The target is CDAN1-interacting nuclease 1 from Endopterygota, possibly a single domain of it: MNRTFRSLGQEYEIKLYRELLSLGLAFRDEEHLRTYGYDKTPDFKLEIPVAVNGFIINWVESKALFANEEVHEEYFRHQYGSYCNRFGPGLVIYWFGFVESVVQSSDHQGLLIKDHFPSDVVHILPPKSLRDN

The starting design is a 94-residue minibinder: MDEEAFDFLLDYVEAFAEGKEPLQLLVVDEDISEEEAIEIAREVVEYLEEEKGYRIKLEPVRAEIDGEPLLIFVFFKEDDSSEEAQQVIKRLEQ

The two are predicted to dock like this:
Amino acid sequence: MNRTFRSLGQEYEIKLYRELLSLGLAFRDEEHLRTYGYDKTPDFKLEIPVAVNGFIINWVESKALFANEEVHEEYFRHQYGSYCNRFGPGLVIYWFGFVESVVQSSDHQGLLIKDHFPSDVVHILPPKSLRDN
Amino acid sequence: MDEEAFDFLLDYVEAFAEGKEPLQLLVVDEDISEEEAIEIAREVVEYLEEEKGYRIKLEPVRAEIDGEPLLIFVFFKEDDSSEEAQQVIKRLEQ
């Protein structure tokens, strides 16, 4: 479809997709998750969680905007809260930054807040006792 | 005039003007001239002011994302301190 205008968010979702691939991370995207009947989905659900400085990440959301407290709390109420309930803690990327109060709120919300995808992730492997036995 | 482009842009910018969405950032297709794209955006801004009373400013920004040059339209409220808009523009220009 030819469009004169498109959302900048699409550009950053493509960027995030490429970064996840380059790091060798396995994930399901929004379209795939919807085939299982979810009506609200994160941009990417990680097949195997990763850790960033001890914070476990099960999903990643990309927002091509600047987040103040009001913007963040609205997204938490309508989107991120449900992702946390369904999939566990996750990462929200506000590519254009955020105010300190967003970070202060995020800890009790089960969210890691960044302005980029961290390059220092640690893969979380299932315990061997859960395999084959 | 490209009525489909006008309607698309109007939907995005009006949602922002109404407070339903945060500051809106739109990528201009590489096949349209900047002059034509600005004309469409100006008509949307004028429509919102004349018909709805919203005062919106447009800032065109040349940016590069993953090595790709893009023309991006940043829309912000005229009476906003624009601190958030300026931070967005600054990051786009990096």

The site includes a target strand bearing Phe5, Arg6 and Ser7, followed by a helix with Leu8, Glu11, Tyr12 and Lys15. Loops contribute Leu65, Phe66 and Phe96, and another helix adds Val71 and Tyr75. All structures and changes in binding here are computed, not measured.

Each trial mutates the reference, the best design so far. Residues belong to the binder unless marked as the target's.

Trial 1 puts isoleucine in place of Val27, arginine in place of Tyr47 and glutamate in place of Asp66. Val27 pairs its backbone with target Arg6, Tyr47 has no steady contact, and Asp66 forms a salt bridge with target Lys15. Predicted binding is about the same, so the reference stays. Ile27 reaches target Glu11 and Glu66 adds a bridge to target Arg18, but losses elsewhere may offset these gains.

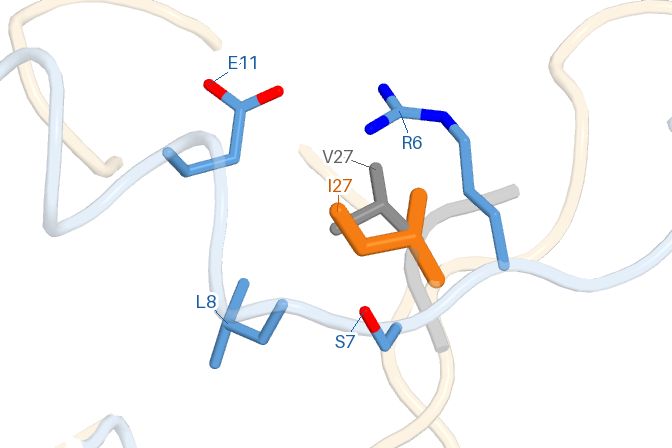
Isoleucine in place of Val27 near target Arg6, Leu8 and Glu11, with the old side chain gray, the new one orange and the target's residues blue. These views use one predicted model apiece and draw its polar contacts as dashes; the discussion ignores those that don't recur across predictions.

Trial 2 tries isoleucine in place of Leu25, glycine in place of Ala37 and glutamate in place of Gln87. The originals lie against target Leu8 and Phe96, Phe5, and Phe66, respectively. Again, predicted binding hardly moves. Ile25 loses a backbone hydrogen bond to target Leu8 and Gly37 only grazes target Phe5, but the packing retained at 25 and 87 may suffice.

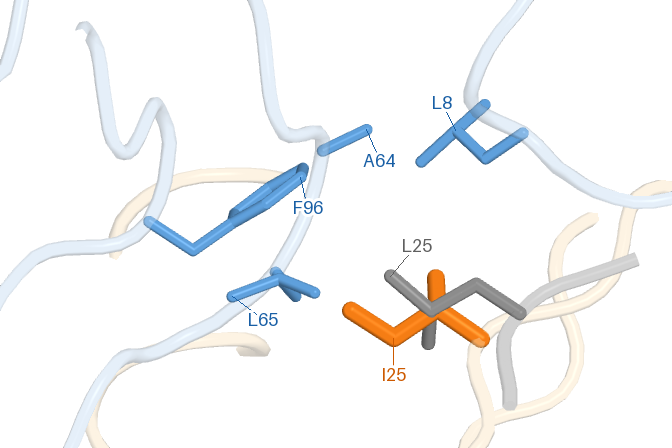
Isoleucine in place of Leu25, with target Leu8 and Phe96.

Trial 3 combines isoleucine in place of Val27 with leucine in place of Phe73, a strand residue resting on target Phe5. Predicted binding is weaker. Ile27 keeps its backbone pairing and Leu73 still touches target Phe5, but leucine probably covers that ring less well than another aromatic does.

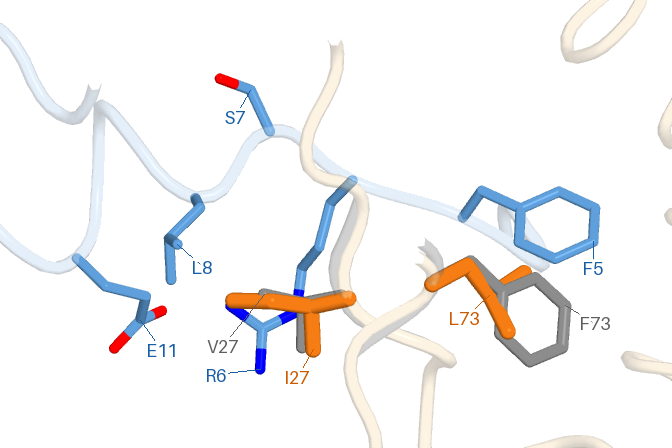
Isoleucine in place of Val27 and leucine in place of Phe73, with target Phe5, Arg6 and Leu8.

Trial 4 introduces glutamine in place of Leu70, which leans on target Glu11, and isoleucine in place of Leu92, a helix residue against target Phe96. The predicted binding is much weaker. Gln70 leaves target Glu11, and Asp66 loses target Lys15. Ile92 keeps its contact, though branching near the backbone may suit this helix poorly.

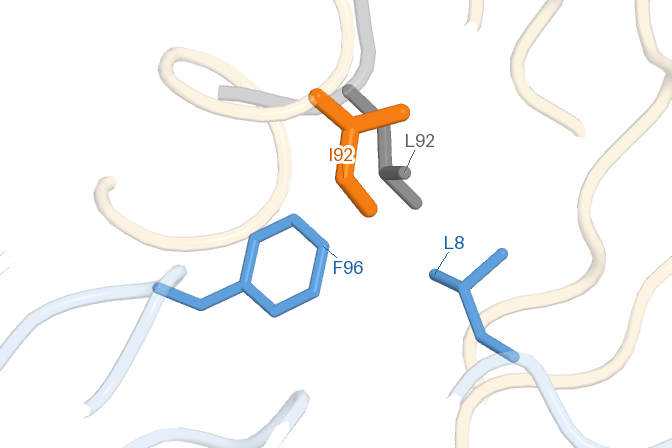
Isoleucine in place of Leu92, with target Leu8 and Phe96.

Trial 5 has tyrosine in place of Phe8, isoleucine in place of Val27 and aspartate in place of Phe73. Both phenylalanines touch target Phe5, while Phe8 and Val27 touch target Arg6. The result is weaker predicted binding. Tyr8 loses target Arg6, and Asp73 scarcely meets target Phe5. A small charged group is likely a poor partner for that ring.

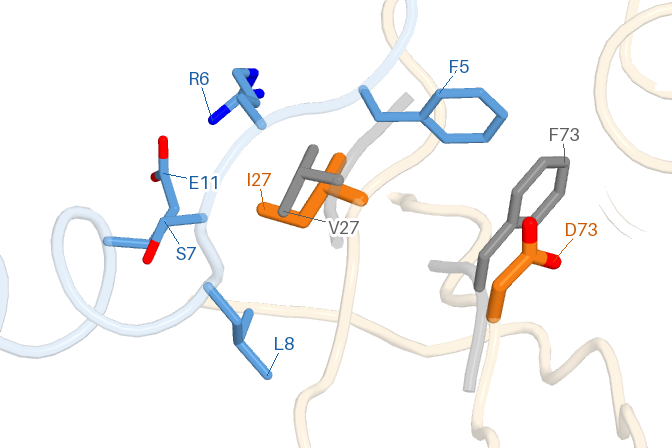
Isoleucine in place of Val27 and aspartate in place of Phe73, with target Phe5, Arg6 and Leu8.

Trial 6 uses serine in place of Pro22, aspartate in place of Phe73 and glutamine in place of Glu84. Pro22 sits against target Leu65 and Val71, Phe73 against target Phe5, and Glu84 hydrogen-bonds to target Asn68. Predicted binding is far weaker. Ser22 abandons its nonpolar patch, Asp73 makes little contact, and Gln84 lacks the hydrogen bond, so the damage may be cumulative.

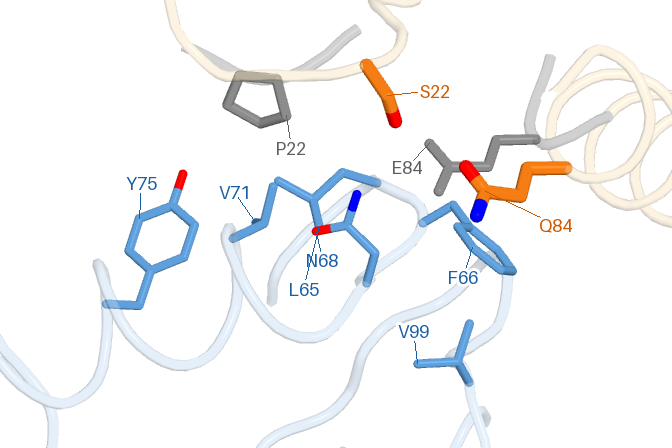
Glutamine in place of Glu84 and serine in place of Pro22, with target Leu65, Phe66, Asn68 and Val71.

Trial 7 brings asparagine in place of Ile32 and tryptophan in place of both Asp66 and Arg91. Ile32 touches target Thr4, while Asp66 and Arg91 form salt bridges with target Lys15 and Asp115, respectively. Predicted binding becomes much weaker. The binder cannot be placed reliably, so there are no contacts to explain this, although trading charged partners for bulky rings is a plausible cause.

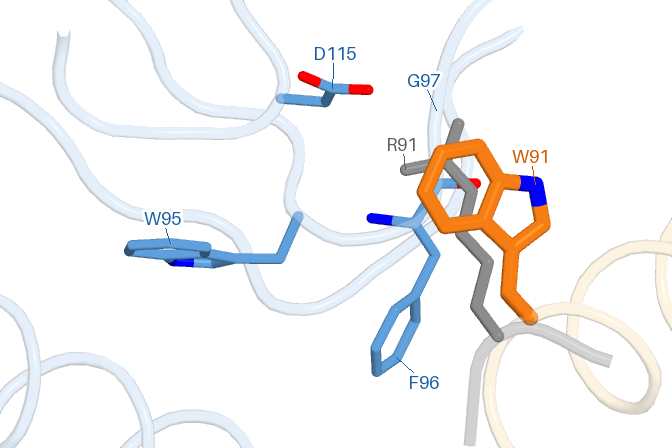
Tryptophan in place of Arg91, with target Trp95, Phe96 and Asp115.

Trial 8 tests glutamine in place of Leu26, serine in place of Val28 and methionine in place of Val88. Leu26 brushes target Arg6 and Ser7, Val28 touches target Phe5, and Val88 meets target Phe96. Predicted binding is stronger, and all three mutations enter the reference. Gln26 remains peripheral and Ser28 keeps its contact. Met88 now reaches target Leu65 too, suggesting that a longer nonpolar chain fills this patch better, though its effect is not isolated.

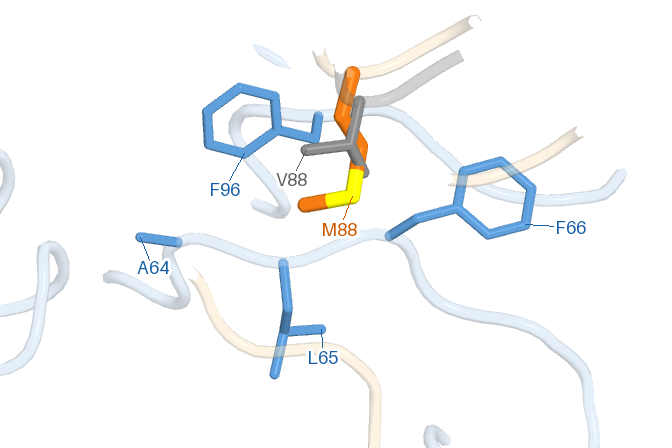
Methionine in place of Val88, with target Leu65, Phe66 and Phe96.

Trial 9 puts phenylalanine in place of Leu9, glycine in place of Ser28 and alanine in place of Glu84. Leu9 and Ser28 flank target Phe5, and Glu84 lies on target Phe66. Much weaker binding is predicted. Phe9 and Ala84 keep those contacts, but Gly28 hardly touches the target. Glycine may loosen the binding strand, or the larger ring may crowd target Phe5.

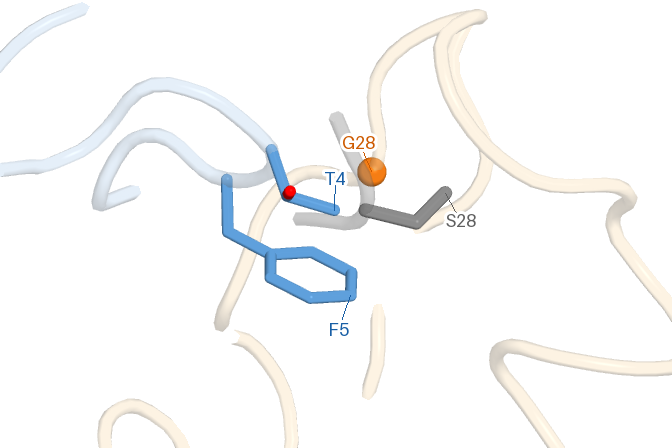
Glycine in place of Ser28, with target Thr4 and Phe5.

Trial 10 takes isoleucine in place of Leu9, glutamate in place of Val27 and glycine in place of Asp66. Leu9 touches target Phe5, Val27 pairs with target Arg6, and Asp66 now bridges to target Arg18. Predicted binding turns out far weaker. Ile9 loses steady contact and Gly66 cannot form a salt bridge. Glu27 gives up the backbone pairing and sits near target Glu11, where like charges probably repel.

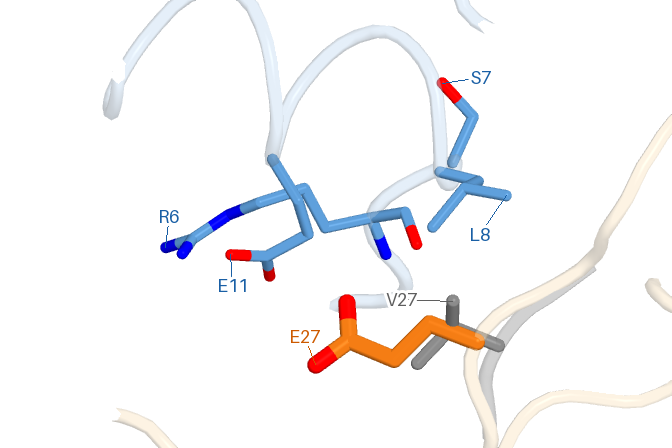
Glutamate in place of Val27, with target Arg6, Leu8 and Glu11.

Trial 11 returns to isoleucine in place of Val27 and glutamate in place of Asp66. The old residues rest on target Arg6 and Leu8, and on target Lys15, respectively. This pair makes predicted binding stronger and joins the reference. Ile27 preserves the backbone pairing, Glu66 bridges to target Lys15, and Lys20 and Glu21 engage target His78 and Tyr75. Since the pair brought no gain in trial 1, its value may depend on the surrounding sequence.

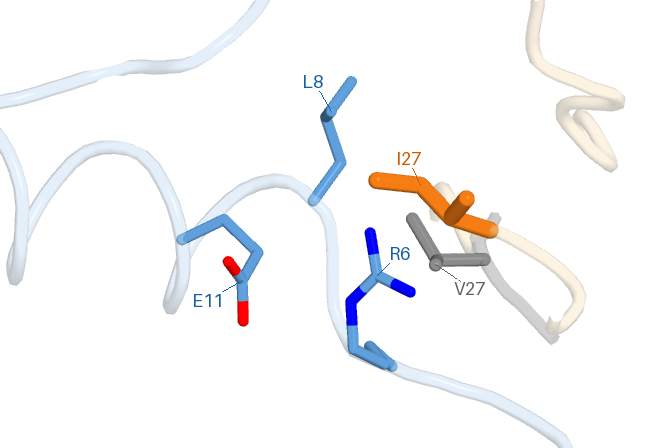
Isoleucine in place of Val27, with target Arg6, Leu8 and Glu11.

Trial 12 sets isoleucine in place of Leu25, asparagine in place of Asp31 and valine in place of Met88. Leu25 hydrogen-bonds to the backbone of target Leu8, Asp31 has no steady partner, and Met88 spans target Leu65, Phe66 and Phe96. Predicted binding is much weaker. The binder shifts, Ile25 loses the hydrogen bond, and Val88 reaches only target Phe96. Because Ile25 was tolerated in trial 2, shortening residue 88 is the likelier cause.

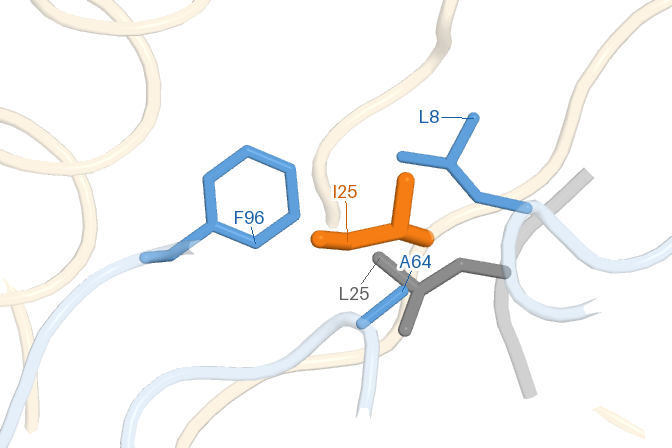
Isoleucine in place of Leu25, with target Leu8, Ala64 and Phe96.

Trial 13 introduces glutamate in place of both Tyr12 and Leu70, and valine in place of Ser28. Tyr12 contacts target Ser7 and Gln10, Ser28 touches target Phe5, and Leu70 by now has no steady contact. Stronger binding is predicted, making this the reference. Both glutamates barely meet the target, while Gln26 gains a hydrogen bond to the backbone of target Arg6. Valine favors strands and may steady this one against target Phe5.

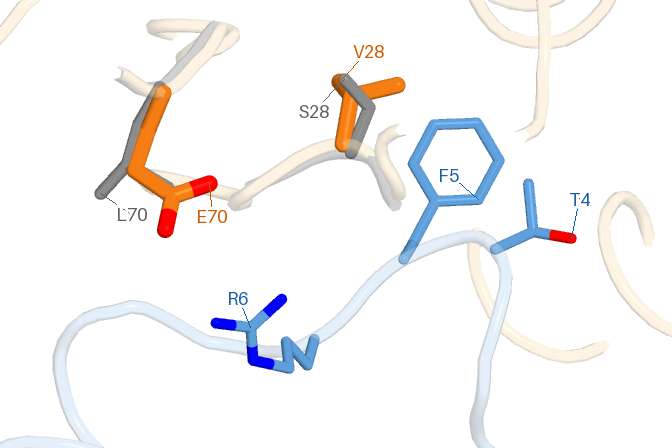
Valine in place of Ser28 and glutamate in place of Leu70, with target Thr4, Phe5 and Arg6.

Trial 14 tries glycine in place of Ala15, aspartate in place of Glu66 and phenylalanine in place of Leu71. Only Glu66 has steady contacts, with target Tyr12 and Lys15. Predicted binding is essentially unchanged, and the reference stands. Gly15 and Phe71 stay off the interface. Asp66 loses target Tyr12 but keeps the salt bridge, suggesting that charge matters more than length here.

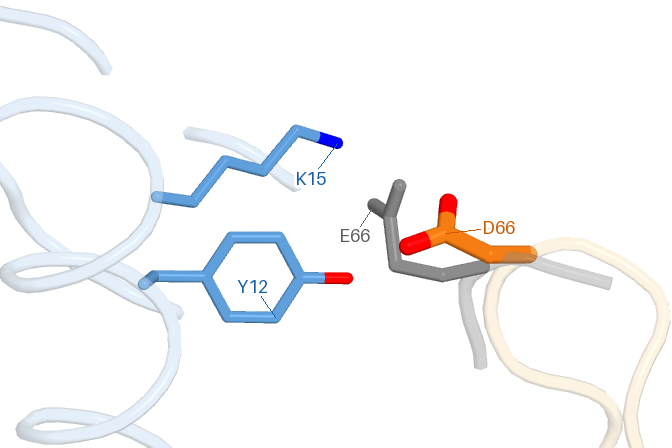
Aspartate in place of Glu66, with target Tyr12 and Lys15.

Trial 15 has tyrosine in place of Phe8, methionine in place of Leu25 and valine in place of Ile27. Phe8 touches target Phe5, while Leu25 and Ile27 pair with the backbones of target Leu8 and Arg6. Far weaker predicted binding follows. Both pairings vanish and Gln24 takes over target Leu8, so the strand appears to slip out of register. Valine paired normally in earlier designs, which points toward Met25 or the combination.

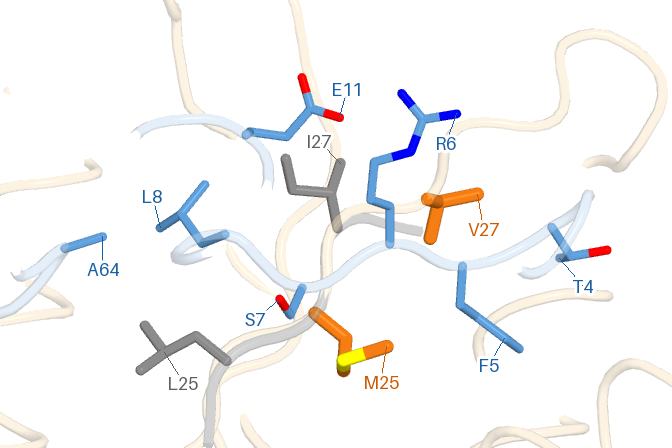
Methionine in place of Leu25 and valine in place of Ile27, with target Phe5, Arg6, Ser7 and Leu8.

Trial 16 uses tyrosine in place of Glu21, leucine in place of Pro22 and valine in place of Leu92. Glu21 hydrogen-bonds to target Tyr75, Pro22 rests on target Leu65 and Val71, and Leu92 on target Phe96. Predicted binding ends up much weaker. Tyr21 lacks the hydrogen bond and Leu22 loses target Leu65. Val92 keeps its contact but, like isoleucine, may fit the helix poorly.

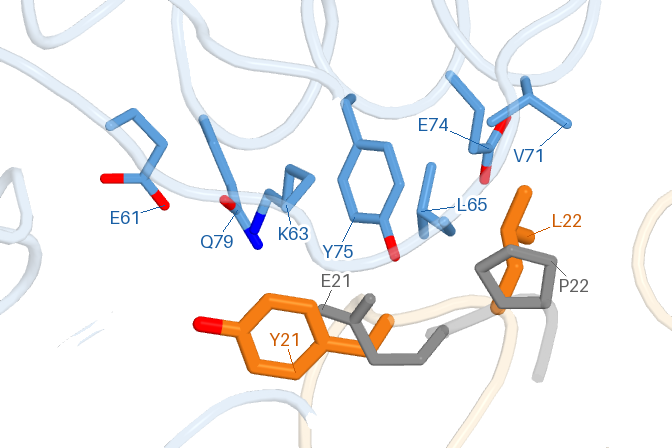
Tyrosine in place of Glu21 and leucine in place of Pro22, with target Leu65, Val71 and Tyr75.

The best design is that of trial 13, with much stronger predicted binding than the start. It carries Glu12, Gln26, Ile27, Glu66, Glu70 and Met88, with Val28 restored: MDEEAFDFLLDEVEAFAEGKEPLQLQIVDEDISEEEAIEIAREVVEYLEEEKGYRIKLEPVRAEIEGEPELIFVFFKEDDSSEEAQQMIKRLEQ

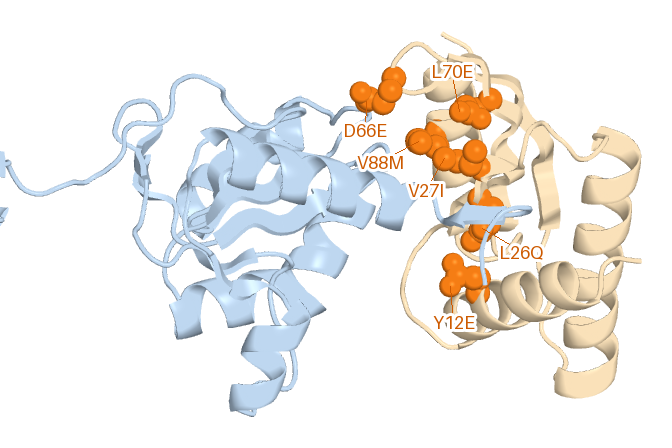
The final complex, with the target pale blue, the binder pale orange and side chains that differ from the start as orange spheres.

The predictions favor a binder strand that stays in register, with Leu25 and Ile27 pairing with target Leu8 and Arg6. Target Phe5 is best surrounded by nonpolar side chains, including Phe8, Leu9, Val28 and an aromatic at 73. The patch around target Leu65, Phe66 and Phe96 suits a long hydrophobic residue at 88, supported by Pro22 and Leu92. An acid at 66 complements target Lys15, and Glu21 offers target Tyr75 a hydrogen bond.

Although these mutations were tested only in combination, the predictions argue against negative charge at 27 or 73, glycine at 28, losing the acid at 66, replacing Pro22, and isoleucine or valine at 92.